# Substitutions in a minibinder against an Actinokineospora DUF3224 protein

The target is a DUF3224 domain-containing protein from Actinokineospora.

Target sequence: MSEQATGTFDIDEWRPEESDEQHGTVIGRNTARKSYTGDLTGTSVVTMFTVQTPVAGSQSYVAVERITGTLHGRTGTFVLQHSATASPERQAMDITVVADSATGELAGLTGEMVITMVGDTHHFTIDYKFD

Starting binder: MSFSEIYLIFALDLAARILKKMESDDYEEKYKAVIEKLRERYGDDDFFDPDPEELKRFFKRNKKAFDSLFKYVEEKK

A model of the two together, with the target as the first chain:
Amino acid sequence: MSEQATGTFDIDEWRPEESDEQHGTVIGRNTARKSYTGDLTGTSVVTMFTVQTPVAGSQSYVAVERITGTLHGRTGTFVLQHSATASPERQAMDITVVADSATGELAGLTGEMVITMVGDTHHFTIDYKFD
Amino acid sequence: MSFSEIYLIFALDLAARILKKMESDDYEEKYKAVIEKLRERYGDDDFFDPDPEELKRFFKRNKKAFDSLFKYVEEKK
Repeated sequence: MSEQATGTFDIDEWRPEESDEQHGTVIGRNTARKSYTGDLTGTSVVTMFTVQTPVAGSQSYVAVERITGTLHGRTGTFVLQHSATASPERQAMDITVVADSATGELAGLTGEMVITMVGDTHHFTIDYKFD
Repeated sequence: MSFSEIYLIFALDLAARILKKMESDDYEEKYKAVIEKLRERYGDDDFFDPDPEELKRFFKRNKKAFDSLFKYVEEKK
């Protein structure tokens, strides 16, 4: 009974707030702003911690992202939580709606997002439902 | 395979680190430094090995994010 929404996004702003380099790793606290187009139209603020390891291509981040917008005609806000790891052979990304975070017409929203590149454009797919 | 969304986050994070150490406010020097670092971190990976033109397209496609980064890092100096 899941619904599916698709579209694109851009990162409009990136702010490296603070960073800490010790023992060959860099932990950064960063803020980003995104804009969404398509079945989800709106903007978001991402608050994240990034980790760069001494091994090339081995990195991770965790984040929370508050989206303000309209999803298939329903207007409100919701929060996504991100956990992502990349290495040359493995990429794992888990982006889910934080339970009970949605407001307005989106109240009760649950689901997950997948992000891909199609050509030069960042695409998202959200599989969602309302509890 | 080309750049994915996850590498955009990591490229911005890496670029921020480079830009914080630079004394020049010259846009061309910043651009070259960021591109060179991206090539250093990603260029010899057999699975993910973008050529120089792909790196330029990547930067152009995400120019808004990188411009914001360049400006913000300079303002904090």

Every structure and every effect on binding described here comes from computation, not from an experiment.

## E5Y

Placed in the starting design, E5Y shifts predicted binding favorably. In the binder's first helix, Glu5 packs against the target's Phe9 and Ile115 and hydrogen bonds to His122. Tyr5 trades that bond for packing on His122 and also reaches Ile11 and Met93. An aromatic ring probably suits this largely nonpolar patch better than a carboxylate does. This variant becomes the parent, the design on which further substitutions are made.

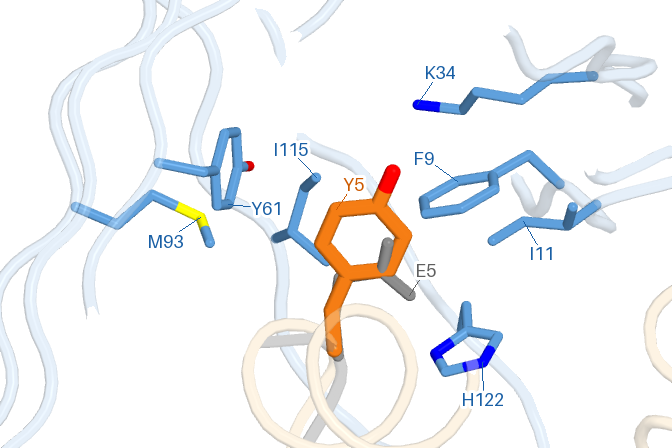
E5Y, with the old side chain in gray, the new one in orange and target residues, including Phe9, Ile11, Met93, Ile115 and His122, in blue. These views use one predicted model apiece and draw its polar contacts as dashes; the description keeps to bonds found in a majority of the models.

## S2N

Predicted binding by the S2N variant resembles that of the parent. Near the binder's N-terminus, Ser2 only grazes the target's Met117 and Gly119, and Asn2 only grazes Met117. Little seems to be at stake here, and the parent stays.

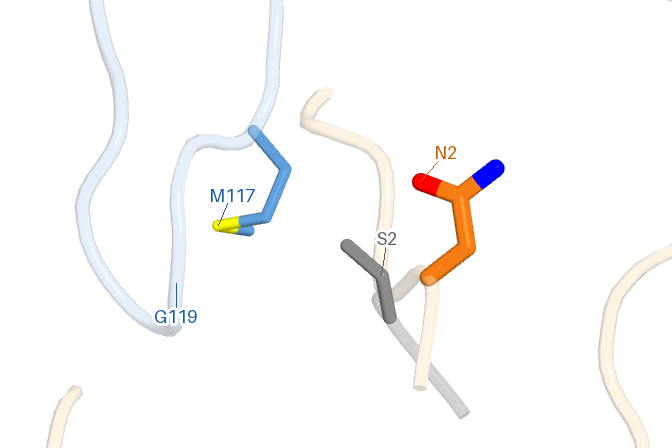
S2N beside the target's Met117 and Gly119.

## Y5L/K64Q/A65Y/K76E

This variant is predicted to bind far worse and is dropped. Leu5 no longer reaches the target's Ile11 or Met93. In the binder's third helix, Gln64 loses lysine's salt bridge to the target's Asp12, Tyr65 packs on Ile11 as alanine did, and Glu76 gives up a faint contact with Glu17. The smaller side chain at position 5 and the missing charge pair are both plausible costs.

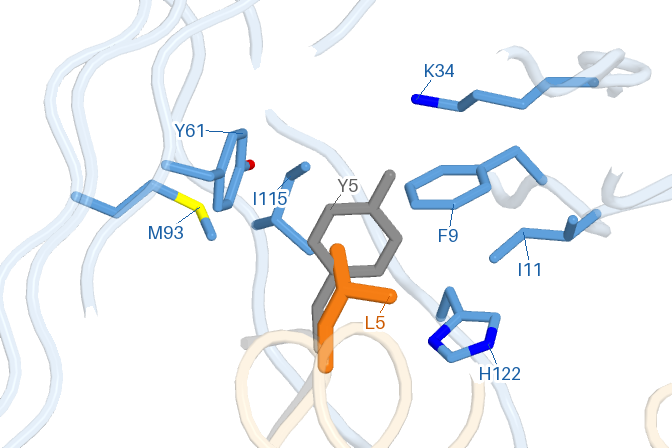
Y5L among target residues including Phe9, Ile11, Met93, Ile115 and His122.

## D13A/L19A

After D13A/L19A, the binder is expected to hold the target more tightly than the parent does. Asp13, in the first helix, hydrogen bonds to the target's Thr50 and Gln52. Ala13 hardly touches Gln52, but the binder's Phe10 now packs on both residues. Position 19 has no stable target contact either way.

Burying a carboxylate means stripping away its water, and the hydrogen bonds may not have repaid that cost, although neither substitution is tested alone. Both carry forward into the new parent.

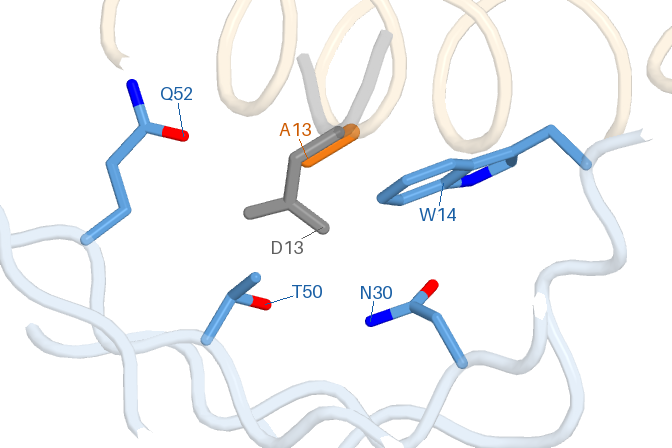
D13A with the target's Trp14, Asn30, Thr50 and Gln52.

## I6F/L8V/S68L/Y72L

Relative to the parent, this set seems to strongly disfavor complex formation in the model. Phe6 touches more of the target than isoleucine did, adding Tyr61 and Thr85, while the shorter Val8 loses Ile11. In the third helix, Leu68 cannot make serine's hydrogen bond to the backbone of the target's Trp14, and Leu72 loses tyrosine's contacts with Pro16 and Glu17. These losses may together outweigh any gain at position 6. The parent stays.

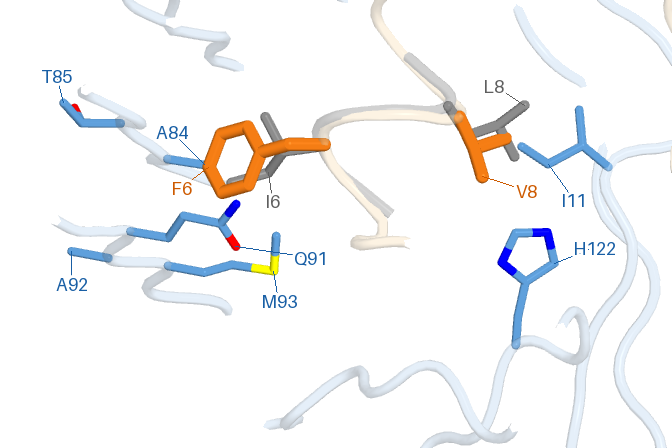
I6F and L8V with target residues including Ile11, Ala84, Gln91, Met93 and His122.

## Y5F/I6L/Y7F/R41Y

Placed in the parent, these substitutions leave predicted binding about where it was, and they are not kept. Phe5 stays on the target's Phe9 and Ile115 and picks up Tyr61, but loses Ile11, Met93 and His122. Leu6 also moves onto Tyr61, and Phe7 merely brushes Gln59. In the second helix, Tyr41 keeps arginine's contact with the target's Ala56 but not its hydrogen bond to the Thr53 backbone. Position 5 appears to manage without its hydroxyl, though gains and losses could be canceling.

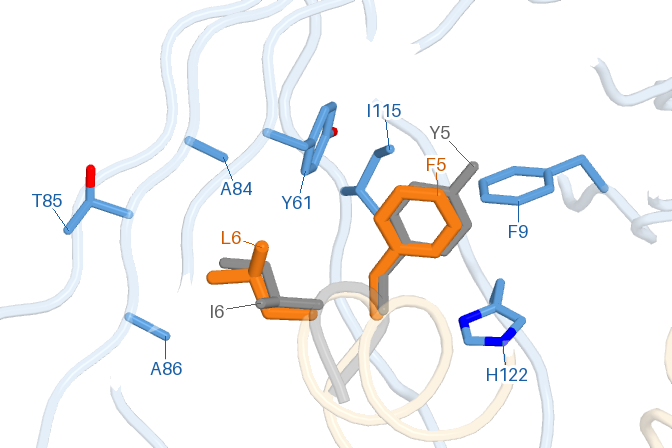
I6L and Y5F with target residues including Phe9, Tyr61, Ala84, Ala86 and Ile115.

## I6L/L38I/F47Q/R61K

Computed binding by this variant is similar to that of the parent, which stays. Leu6 exchanges the target's Ala84 and Ala86 for Tyr61 while keeping Gln91 and Met93. Binder position 38 stays clear of the target, and Lys61 keeps a positive charge beside the target's Asp120. Gln47 gives up phenylalanine's packing on the target's Gly57 and Pro88, suggesting that this loop contact is dispensable.

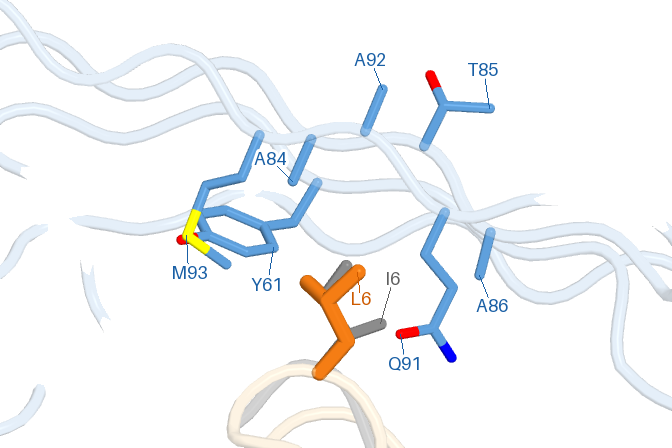
I6L with target residues including Tyr61, Ala84, Ala86, Gln91 and Met93.

## L12A/R61Q

The L12A/R61Q variant is predicted to bind worse and is set aside. Ala12, in the first helix, still touches the target's Trp14, but has much less surface than leucine to lay against the ring. Gln61, in the third helix, packs on the target's Asp120 without arginine's complementary charge. Either change could be responsible.

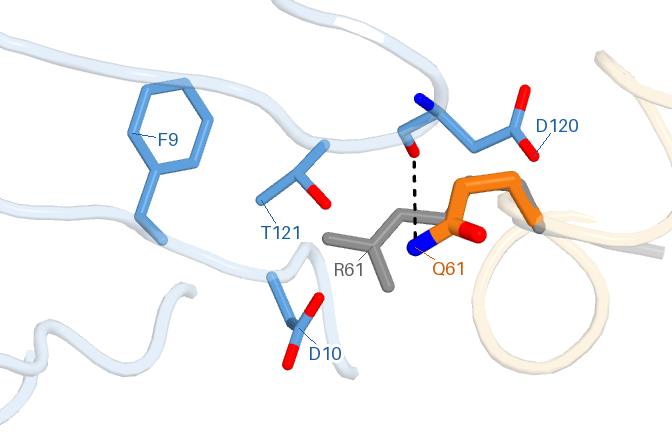
R61Q near the target's Phe9, Asp10, Asp120 and Thr121.

## I6Q/K64N/A65F/Y72D

After these substitutions, the binder's predicted hold on the target is far looser than the parent's, and the variant is dropped. No reliable bound structure emerges, so only the old contacts offer clues. Gln6 puts a polar group where isoleucine met the target's Ala84, Ala86 and Met93. Asn64 removes the charge paired with Asp12, Phe65 adds bulk beside Ile11, and Asp72 replaces a ring that lay on Arg15 and Pro16.

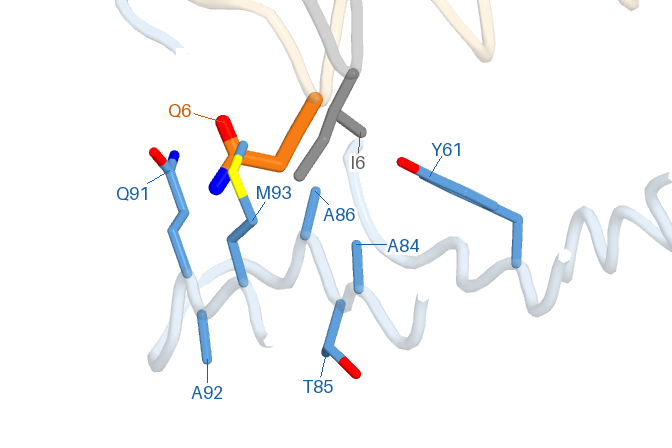
I6Q with target residues including Ala84, Ala86, Gln91 and Met93.

## I6L/M22L

Relative to the parent, I6L/M22L seems to leave modelled complex formation essentially unaffected. Leu6 again packs on the target's Tyr61, Gln91 and Met93, while binder loop position 22 makes no lasting contact before or after. This is the cleanest sign that leucine and isoleucine serve about equally at position 6. The parent stays.

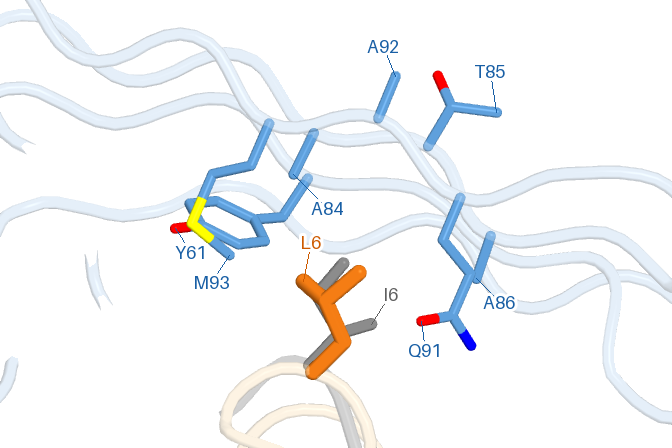
I6L beside target residues including Tyr61, Gln91 and Met93.

## L12R

Placed in the parent, L12R shifts predicted binding sharply for the worse and is not kept. Arg12 still packs on the target's Trp14, but the binder's Tyr5 and Leu8 both lose Ile11 and pick up Met117. A long, charged side chain probably fits poorly here and disturbs how the first helix sits. Together with L12A/R61Q, this suggests that touching Trp14 is not enough, and that leucine's size and nonpolar character matter.

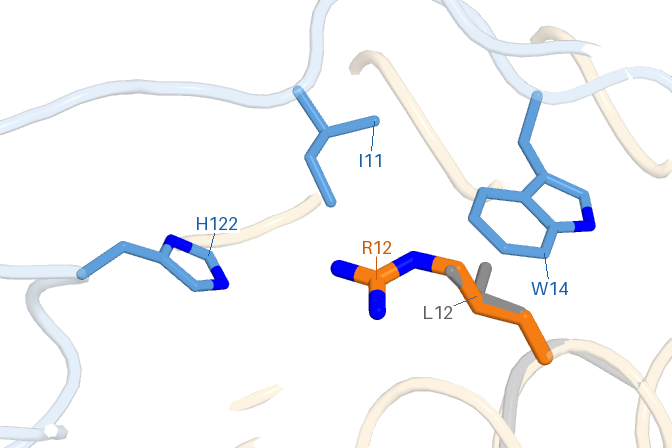
L12R with the target's Ile11, Trp14 and His122.

## D45V/F47N/F48Y/D51T

Predicted binding by this variant surpasses that of the parent. All the substitutions lie in the loop between the binder's second and third helices. Val45 packs on the target's Ala56, where aspartate had no stable contact. Asn47 lets go of Gly57 and Pro88, and positions 48 and 51 remain off the target.

The new nonpolar contact may help, as may removing negative charges from a binder facing an acidic target, but no substitution is isolated. The whole set carries forward as the new parent.

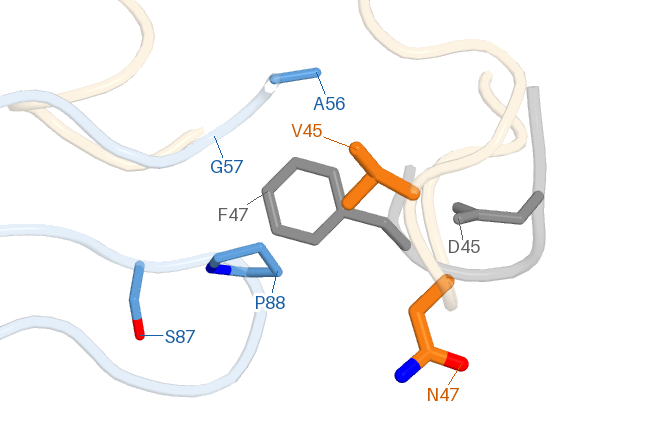
F47N and D45V with the target's Ala56, Gly57, Ser87 and Pro88.

## L8K

The L8K variant is expected to bind far worse, so the parent stays. Lys8 keeps leucine's packing on the target's Ile11 and His122 and even adds a hydrogen bond to His122, while the binder's Tyr5 loses Ile11. The likely problem is a charge at a nonpolar site, whose cost the new bond does not cover.

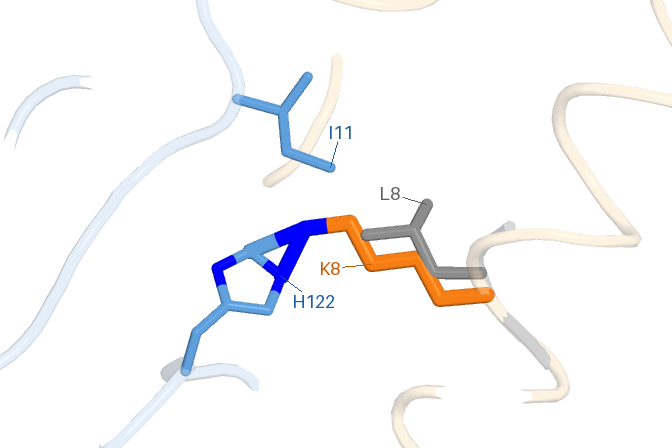
L8K beside the target's Ile11 and His122.

## A16K/Y42D

After A16K/Y42D, the binder is predicted to hold the target more loosely, and the pair is dropped. Lys16, in the first helix, stays on the target's Pro16 and adds hydrogen bonds to Ser19 and the Glu17 backbone. In the second helix, Asp42 loses tyrosine's packing on the target's Ala56 and Gly57 and its hydrogen bond to Gln59. Losing that ring is a plausible cause, though the lysine could also contribute.

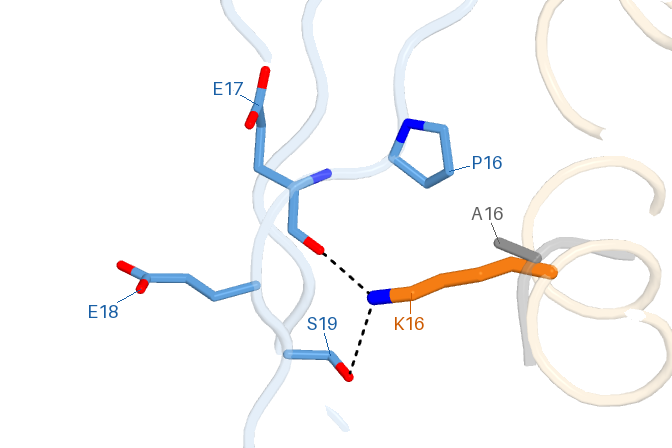
A16K with the target's Pro16, Glu17, Glu18 and Ser19.

## L8F/S68K

Relative to the parent, L8F/S68K seems to strongly disfavor complex formation in the prediction. Phe8 touches the target's Ile11 and His122 just as leucine does, but its ring may be too bulky. Lys68 still packs on the target's Glu13 yet loses serine's hydrogen bond to the Trp14 backbone, as Leu68 did. Either change could be the cause, and neither is kept.

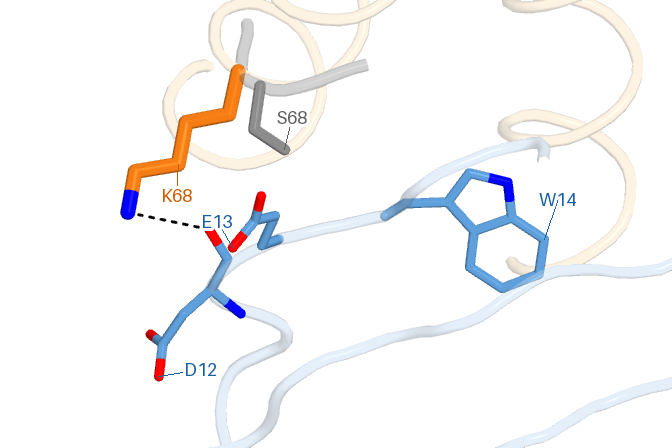
S68K with the target's Asp12, Glu13 and Trp14.

## R61S/Y72D

Placed in the parent, R61S/Y72D shifts predicted binding very unfavorably and is rejected. In this parent, Arg61 forms a salt bridge with the target's Asp10, which Ser61 cannot replace. Asp72 loses tyrosine's packing on the target's Arg15 and Pro16 and its hydrogen bond to Glu17, and it may be repelled by that glutamate. The third helix thus gives up contacts at both ends, and their costs cannot be separated.

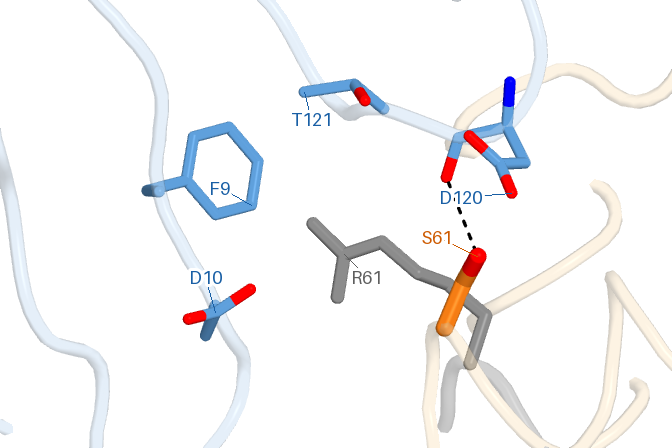
R61S near the target's Phe9, Asp10, Asp120 and Thr121.

## The final design

The best design overall carries E5Y/D13A/L19A/D45V/F47N/F48Y/D51T. It is predicted to bind far better than the starting design, with a confidently modelled interface.

Final binder: MSFSYIYLIFALALAARIAKKMESDDYEEKYKAVIEKLRERYGDVDNYDPTPEELKRFFKRNKKAFDSLFKYVEEKK

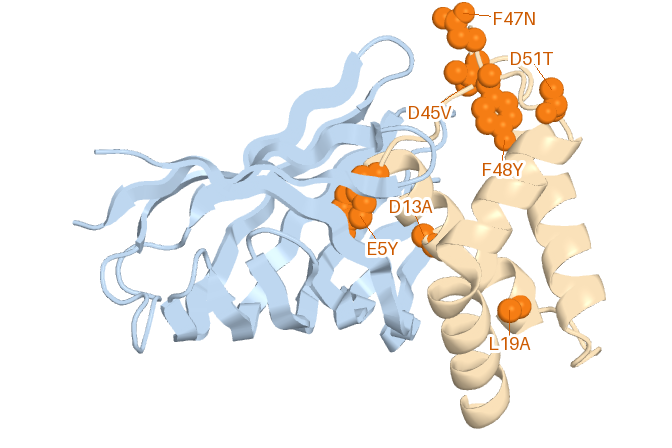
The final complex, with the target in pale blue, the binder in pale orange and side chains that differ from the start as orange spheres.

## What this target wants

The predictions favor a nonpolar face on the binder's first helix, laid against the target's strands. That means an aromatic ring at position 5 against the target's Phe9 and Ile115, isoleucine or leucine at 6 near Met93, and leucines at 8 and 12 against Ile11 and Trp14. The binder's Ile9 and Phe10 complete this face but are never varied. Alanine at 13 and valine at 45 are favored over aspartate, though only in combination with other substitutions.

Around this core, the predictions favor keeping the binder's Tyr42 on the target's Ala56 and Gly57, positive charges at 61 and 64 near Asp10 and Asp12, Ser68 bonded to the Trp14 backbone, and Tyr72 on Arg15 and Pro16. This evidence also comes from grouped substitutions.

The clearest thing to avoid is a positive charge at binder position 8 or 12, even when it brings a new hydrogen bond. Variants that resize those leucines or replace Tyr42 or Tyr72 also have weaker predicted binding.